# Designing a nanobody against Trichinella actin-1-like protein

The target is an actin-1-like protein from Trichinella, possibly a single domain of it.

Target sequence: MDPDSTRPVVIDNGSGVLKAGFAGDDAPISVFPSIIGRPRYQGVLIGMAEKSSYVGDEAQNMRGLLTLKYPIEHGIVTNWDDMELLWHHTFYNEMRVAPPFVCD

Starting nanobody, numbered sequentially like the target: QVKLQESGGGLVQPGESLTLSCAVSVRVDSLNFAGWYRQAPGKQREMVASIFRSGKIYYLDSVKGRFTVSRDNTKNTVKLQMNSLKPEDTAIYYCNAMLRSGTIAVAYWGQGTQVTVSS

Predicted complex (target, then binder):
């Protein structure tokens, strides 16, 4: 077994910032805003491929065009559907890279 | 701490099916997330399928319609039904599951099971 490929992933689900990394590391490998953004109106992002939702930094960067939701407030999950979307983003987009097999 | 053990891998021909199973050391219905990743030689690990506690399911686009992820509460396993297998599906498949306590969530990996699709 390759210990780097099987290390547990630790996610600190902060109310404003989500931190994700591997157990035993000194620092997280990903830190991003704990936010979900949805377009205010259908078609508001003309000229771009419009998604039904945006997560983290992407949502923060587009916040003027989105309605923002915070899945965790004061340490409590306020919306489980949004929380699951945040976790999906973390695993699918942030942690899908296999650090032990990173090409040089 | 959650222990995960994959089974069901093997060598098959294109177009055949396999069912992967992942035995979980905690109740499978208590997991916030369970799913399958794969890694082919020389490629990055990629999410293949995931199922959340709510029942929400996500698939990698290239397997959608061919693969089905499910939880079996009776056998306490997470399963991946793989139909219409193709050579590009050849990889080590890893089970993955997450359990939350307060604001901290920890996701664990299995040891992997090899799936080889060759003519």
């Amino acid at each position: 077994m390759d210990p780097d490929s099987t290390r547990p992933v630790v996610i600190d689900n902060g109310s404003g910032v989500l931190k994700a990394g591997f157990a035993g590391d000194d620092a997280p490998i990903s830190v991003f805003p704990s936010i979900i953004g949805r377009p205010r109106y259908q078609g508001v992002l003309i000229g771009m491929a419009e998604k039904s939702s945006y997560v983290g930094d992407e949502a923060q960067n587009m916040r003027g065009l989105l309605t923002l939701k915070y899945p965790i407030e004061h340490g409590i999950v306020t919306n489980w559907d949004d929380m699951e979307l945040l976790w999906h983003h973390t695993f699918y987009n942030e942690m899908r890279v296999a650090p032990p097999f990173v090409c040089d | 701490q959650v222990k995960l053990q994959e089974s069901g891998g093997g060598l098959v021909q294109p177009g055949e099916s396999l069912t992967l199973s992942c035995a979980v050391s905690v109740r499978v219905d208590s997991l916030n997330f369970a799913g399958w990743y794969r890694q082919a030689p020389g490629k990055q690990r990629e999410m293949v399928a995931s199922i959340f506690r709510s029942g929400k399911i996500y698939y990698l686009d290239s397997v959608k319609g061919r693969f089905t992820v499910s939880r079996d509460n009776t056998k306490n396993t997470v399963k991946l039904q793989m139909n219409s297998l193709k050579p590009e599906d050849t990889a080590i498949y890893y089970c993955n599951a997450m359990l939350r306590s307060g604001t901290i969530a920890v996701a664990y990996w299995g040891q992997g099971t090899q799936v080889t699709v060759s003519s």

All structures and binding effects here are computed, and none is measured.

## CDR2 and CDR3 at the target's helix and strands

The first substitution, p.Phe52Ile, replaces a CDR2 ring that rests on the target's helical Glu84, Trp87 and His88. Is this variant predicted to retain less affinity than the running best, here the starting design? Yes, it retains less and is set aside. No reliable pose emerges, so any explanation is tentative: isoleucine may cover the helix poorly while offering nothing polar to Glu84.

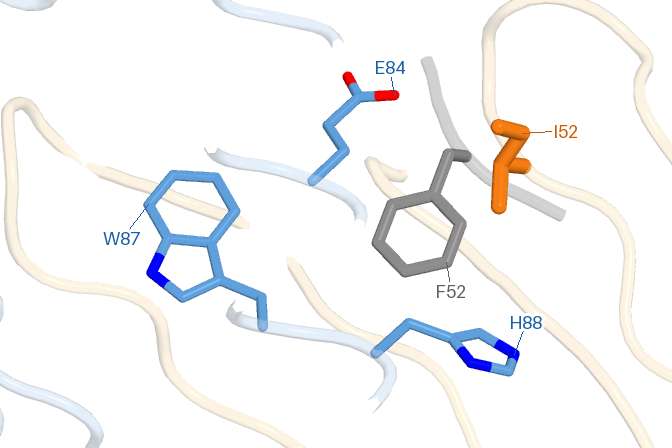
The p.Phe52Ile substitution beside target Glu84, Trp87 and His88, with the old side chain gray, the new one orange and target residues blue. Each close-up shows one of several predicted models, with close polar atoms joined by dashes; the description keeps to bonds found in a majority of the models.

Nearby, p.Ser54Thr alters a serine that hydrogen-bonds to target Glu84 through both backbone and side chain. Is predicted binding diminished? No, it is about the same, and serine stays. Threonine keeps both bonds and adds some packing against Glu84, apparently of little value.

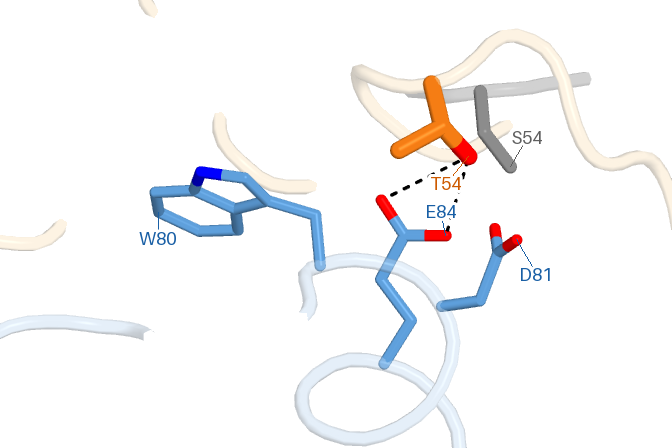
The p.Ser54Thr substitution with target Trp80, Asp81 and Glu84.

In CDR3, p.Ile104Tyr replaces a side chain lying against Asp12 on a target strand. Should it go into an affinity-maturation round? It is optional, since predicted binding seems unaffected, and isoleucine remains. Tyrosine touches the same aspartate, and its larger ring finds no further partner.

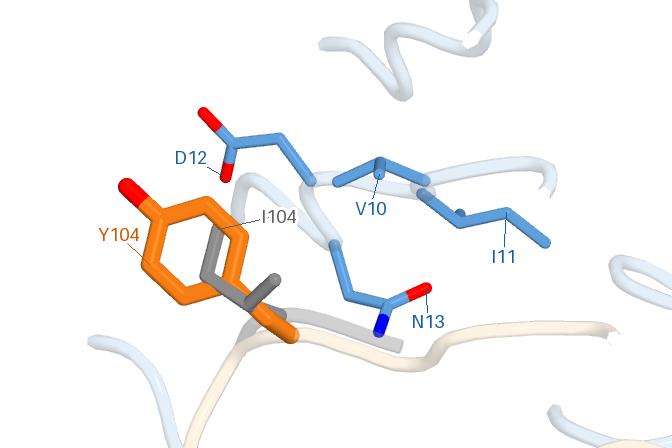
The p.Ile104Tyr substitution with target Val10, Ile11, Asp12 and Asn13.

Back in CDR2, p.Tyr58Phe removes the hydroxyl from a ring that leans on target His88. Would you keep this variant or drop it? Keep it; predicted binding improves, and it becomes the running best. Phenylalanine meets Leu85 as well as His88, perhaps because a nonpolar ring tip settles more readily beside leucine.

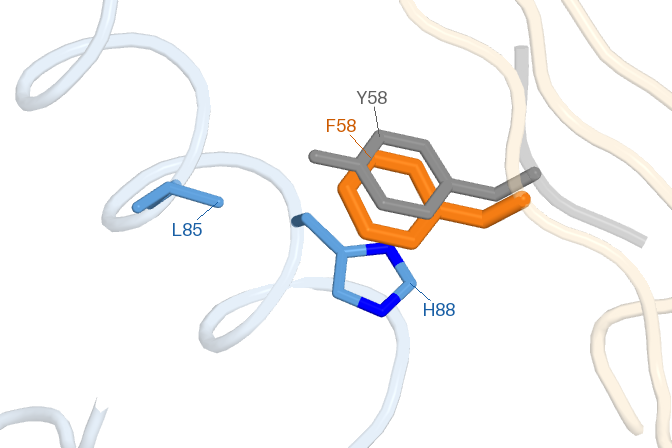
The p.Tyr58Phe substitution with target Leu85 and His88.

The p.Arg100Met substitution replaces a CDR3 arginine that lies against target Trp80 and Trp87. Is the variant expected to retain less affinity than the running best? No, it holds far more and takes over as the running best. Methionine contacts the target's Asn13, Val77 and Trp87, while the binder's Thr103 gains contact with target Gly75. A flexible, uncharged chain probably suits this largely hydrophobic patch, where arginine has no salt bridge to offset its charge.

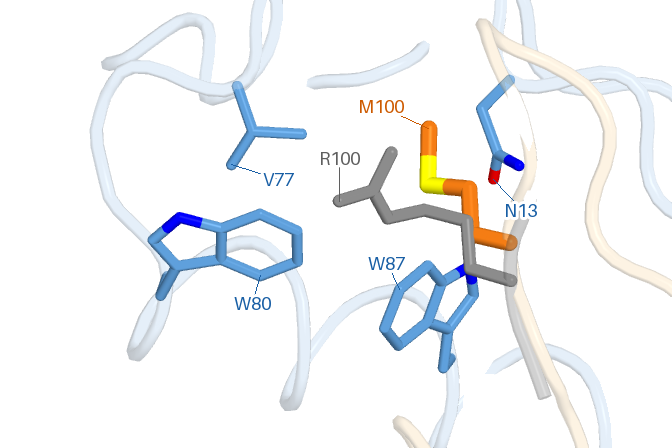
The p.Arg100Met substitution with target Asn13, Val77, Trp80 and Trp87.

With p.Phe58Ile, the CDR2 ring now touching target His88 gives way to a branched chain. Is modelled binding diminished? Yes, greatly, so phenylalanine stays. Isoleucine makes no lasting contact, and the binder's Phe52 also loses its hold on target Trp87 and His88. A ring at position 58 seems to supply reach and to support its neighbor in this pose.

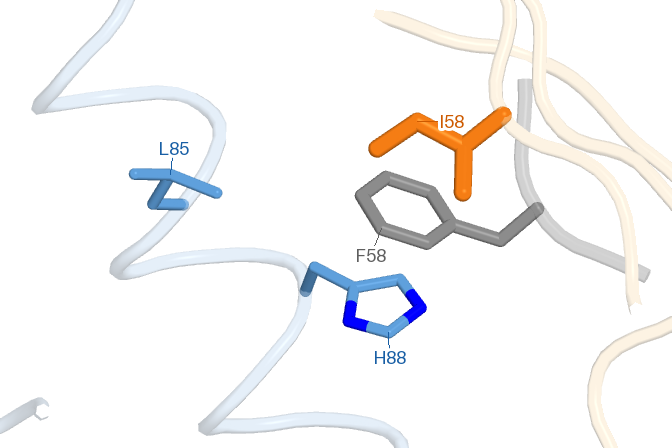
The p.Phe58Ile substitution with target Leu85 and His88.

The p.Phe52Lys substitution puts a positive charge in place of the CDR2 ring against target Glu84, Trp87 and His88. Should it go into affinity maturation? Yes; it seems to boost predicted binding and gives a new running best. Lysine packs against Glu84, forms a salt bridge with it and hydrogen-bonds to the backbone of target Val102, polar interactions that isoleucine cannot offer.

The pose also shifts. The binder's Phe33 gains target Glu84, Trp87 and Pro100, while its Asn32, Arg45 and Met47 lose their links to target Trp87, Ser5 and Tyr92, respectively. The benefit may therefore reflect the whole rearrangement as well as the charge pairing.

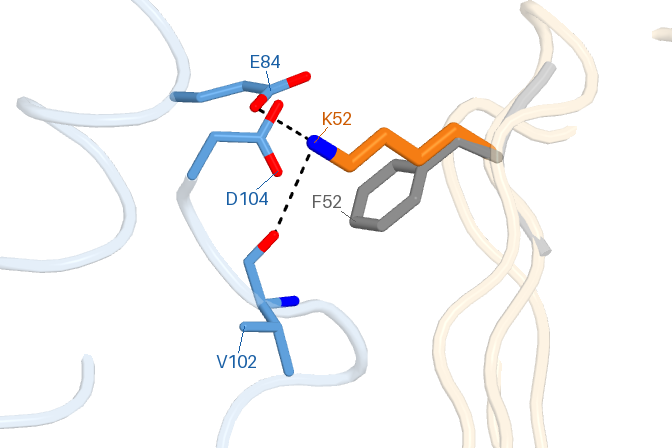
The p.Phe52Lys substitution with target Glu84, Val102 and Asp104, the old binder laid onto the new pose.

## CDR1 and CDR3 between the helix and the target's loops

The p.Met98Leu substitution changes a CDR3 methionine that touches target Trp87, Phe91 and Pro100. Would you keep it or drop it? Either way; predicted binding hardly shifts, and methionine is retained. Leucine reaches the same partners, suggesting that either medium-sized hydrophobic chain serves. New framework contacts with target Asp4 and Ala98 bring no evident benefit.

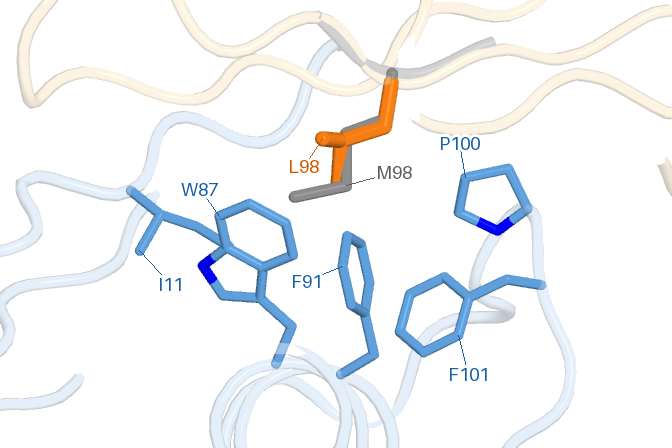
The p.Met98Leu substitution with target Ile11, Trp87, Phe91, Pro100 and Phe101.

In CDR1, p.Phe33Ala removes a ring that spans target Glu84, Trp87, Pro100 and Phe101. Is the variant predicted to retain less affinity than the running best? No, it retains about the same, and the running best stands. Alanine keeps only Pro100 and Phe101, but the binder's Met98 picks up Phe101 and the framework reaches target Asp4, which may compensate.

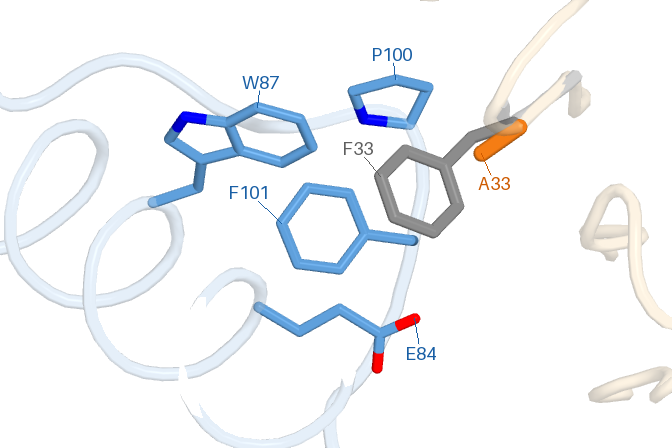
The p.Phe33Ala substitution with target Glu84, Trp87, Pro100 and Phe101.

With p.Phe33Gly, that same ring between the target's helix and loop is replaced by no side chain at all. Is computed binding diminished? No, it is essentially undiminished, though the variant is not adopted. Glycine only grazes target Pro100 and Phe101. Among other gains and losses, the binder's Ala34 forms a backbone hydrogen bond with Pro100, while its Lys52 loses the bond to Val102. The neighbors seem able to adjust to the gap.

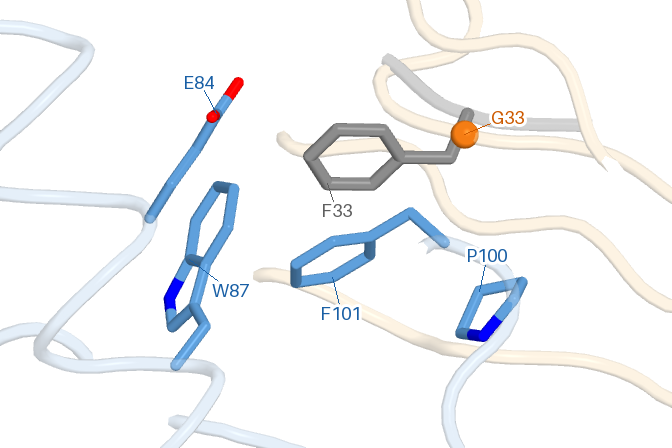
The p.Phe33Gly substitution with target Glu84, Trp87, Pro100 and Phe101.

The p.Met100Gly substitution removes the CDR3 side chain that now contacts target Asn13, Val77, Trp80 and Trp87. Should it go into affinity maturation? No; it seems to undermine predicted binding severely, so methionine stays. Glycine scarcely brushes Trp87, and the binder's Thr103 loses target Gly75. The patch is probably left unfilled, and glycine may also loosen the loop.

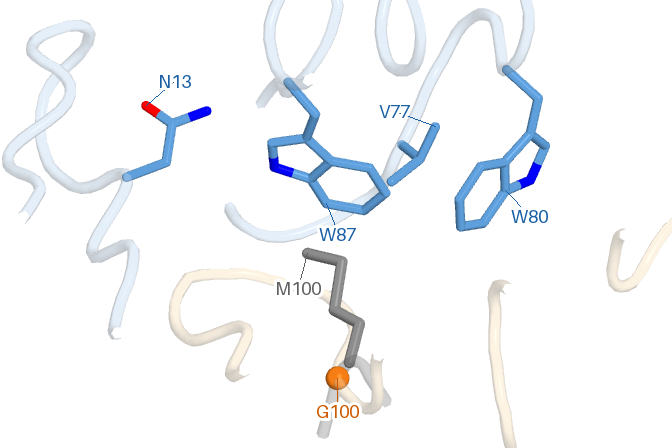
The p.Met100Gly substitution with target Asn13, Val77, Trp80 and Trp87.

Further along CDR3, p.Ala107Tyr enlarges a residue that pairs backbone to backbone with target Val9 and touches Phe91. Would you keep it or drop it? Drop it; predicted binding suffers badly. Tyrosine preserves the backbone bond and contacts target Ile11, Phe91, Pro100 and Phe101. However, the binder's Phe33 loses Glu84 and Trp87, and its Tyr37 loses Ala98. The ring may wedge into a tight space, gaining local contacts at the expense of the wider fit.

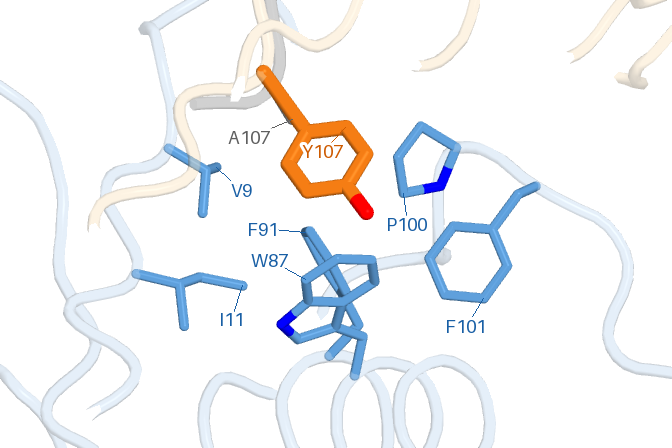
The p.Ala107Tyr substitution with target Val9, Ile11, Trp87, Phe91, Pro100 and Phe101.

## The CDRs around the target's C-terminal loop and tryptophans

The p.Phe58Tyr substitution restores the hydroxyl to a CDR2 ring that, in the shifted pose, rests on target Val102. Is the variant expected to retain less affinity than the running best? No, it retains much the same, and phenylalanine remains. Tyrosine also rests on Val102. The earlier preference for phenylalanine apparently belongs to the earlier pose, beside target Leu85 and His88.

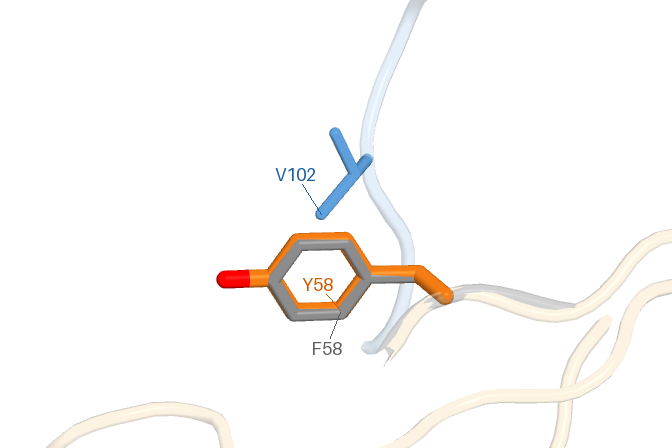
The p.Phe58Tyr substitution with target Val102.

With p.Phe33Trp, a double ring replaces the CDR1 phenylalanine against target Glu84, Trp87, Pro100 and Phe101. Is predicted binding diminished? Yes, sharply, and the variant is discarded. Tryptophan keeps only Phe101, and the binder's Lys52 loses its hydrogen bond to Val102. Glycine loses that bond too without a penalty, so excess bulk is the likelier cause.

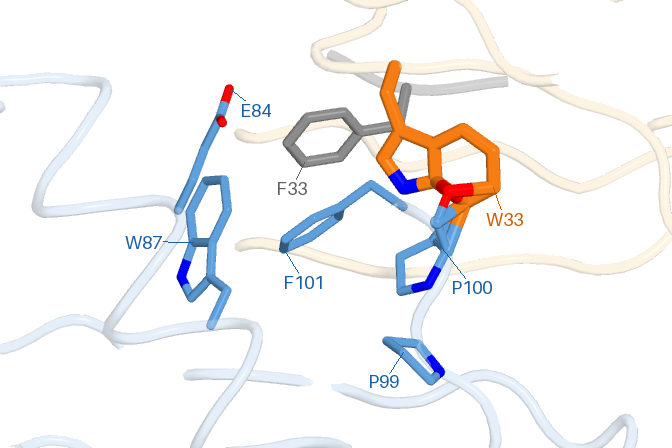
The p.Phe33Trp substitution with target Glu84, Trp87, Pro99, Pro100 and Phe101.

In CDR2, p.Lys56Arg changes a lysine that lies against target Asp104 and forms a salt bridge with it. Should it go into affinity maturation? It is optional; modelled binding seems unaffected, and lysine is retained. Arginine loses the packing but keeps the salt bridge, so either positive side chain appears adequate.

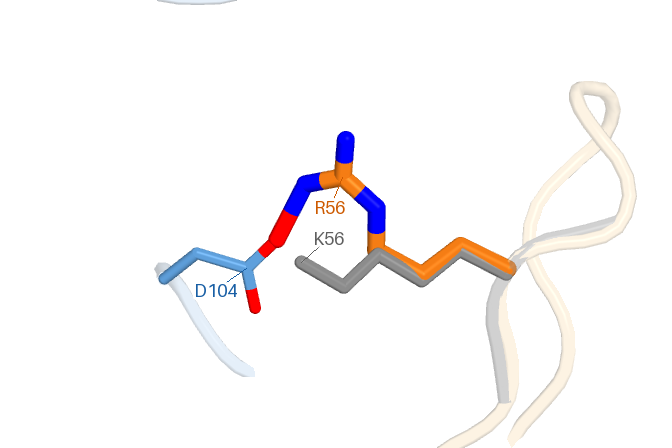
The p.Lys56Arg substitution with target Asp104.

The p.Met100Ala substitution shortens the CDR3 side chain touching target Asn13, Val77, Trp80 and Trp87 to a methyl group. Would you keep it or drop it? Drop it; predicted binding suffers. Alanine reaches only Trp87, and the binder's Thr103 loses a hydrogen bond to target Asn13. The penalty is milder than with glycine, consistent with a site that rewards nonpolar filling.

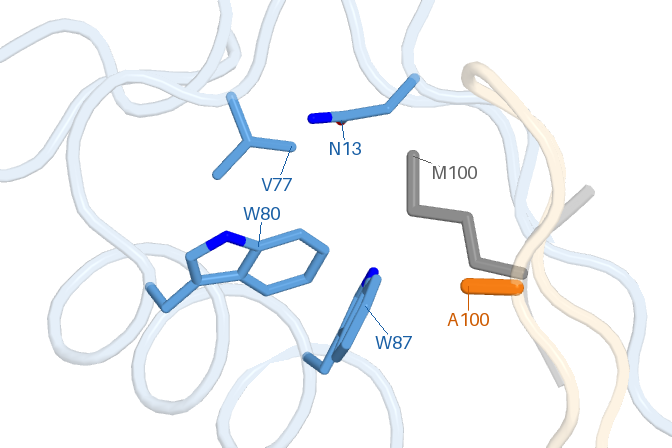
The p.Met100Ala substitution with target Asn13, Val77, Trp80 and Trp87.

In CDR1, p.Asn32Leu replaces an asparagine that only skims target Trp80. Is the variant predicted to retain less affinity than the running best? No, it retains about the same, and asparagine stays. Leucine settles against both Trp80 and Trp87. That looks like a good chemical match, and the contacts do not explain the lack of gain.

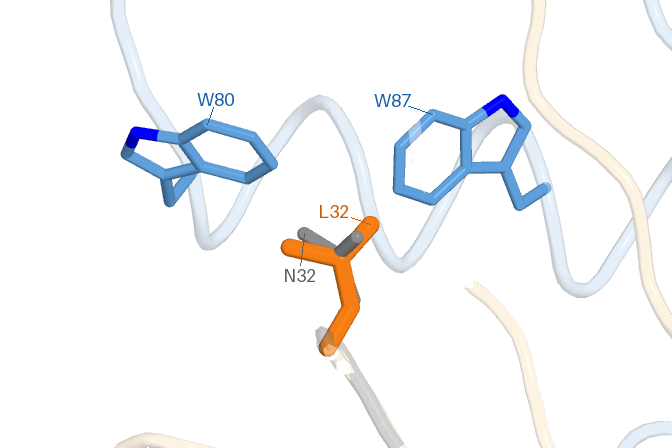
The p.Asn32Leu substitution with target Trp80 and Trp87.

Next door, p.Phe33Tyr adds a hydroxyl to the ring touching target Glu84, Trp87, Pro100 and Phe101. Is computed binding diminished? No, it is about level, and phenylalanine stays. Tyrosine keeps these contacts and hydrogen-bonds to Glu84, but the binder's Lys52 stops packing against that glutamate, so the changes may cancel.

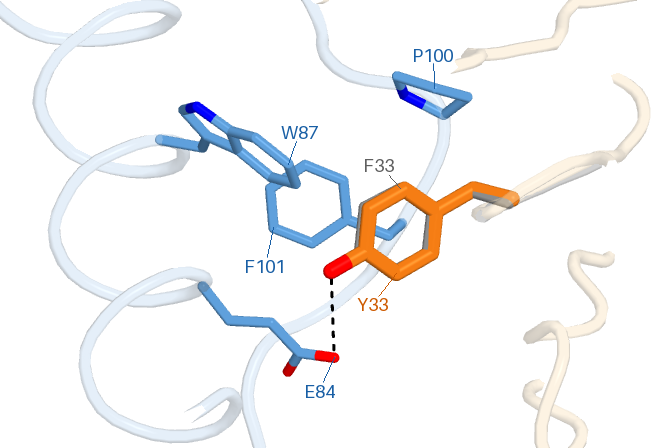
The p.Phe33Tyr substitution with target Glu84, Trp87, Pro100 and Phe101.

## The whole interface

The best design carries p.Tyr58Phe, p.Arg100Met and p.Phe52Lys. It is predicted to bind far better than the starting nanobody, with a confidently modelled interface.

Final sequence: QVKLQESGGGLVQPGESLTLSCAVSVRVDSLNFAGWYRQAPGKQREMVASIKRSGKIFYLDSVKGRFTVSRDNTKNTVKLQMNSLKPEDTAIYYCNAMLMSGTIAVAYWGQGTQVTVSS

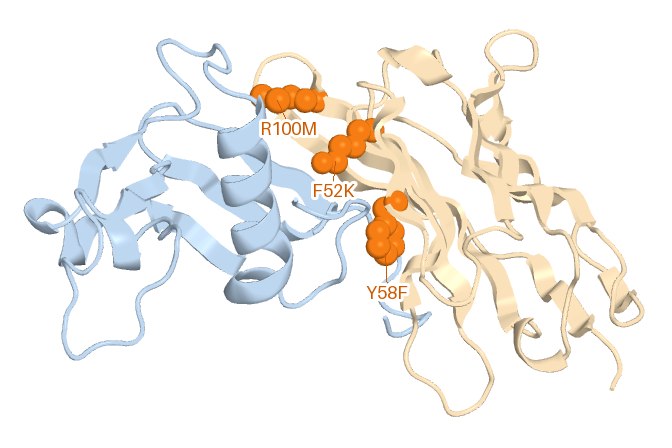
The final complex, with the target pale blue, the binder pale orange and the side chains that differ from the start shown as orange spheres.

The predictions favor a binder whose CDR3 runs along the target's strand, with Thr103, Ala105 and Ala107 bonding backbone to backbone with target Asn13, Ile11 and Val9. They favor a long, uncharged side chain such as methionine at binder position 100, against target Val77, Trp80 and Trp87. Methionine or leucine suits binder position 98, against target Trp87, Phe91 and Pro100.

In CDR2, they favor lysine at position 52, paired with target Glu84, and accept lysine or arginine at 56, facing target Asp104. Position 58 is best left aromatic, with phenylalanine and tyrosine comparable in the final pose. Binder position 33 tolerates glycine, alanine, phenylalanine or tyrosine, and the substitutions tried at 32, 54 and 104 make little difference.

The predictions argue against tryptophan at binder position 33, tyrosine at 107, and arginine or a very small residue at 100. Isoleucine at 52 or 58 also fares poorly, though it is tested only before the pose shifts. Extra contacts alone do not ensure better predicted binding, especially when a bulky side chain gains them by disturbing its neighbors.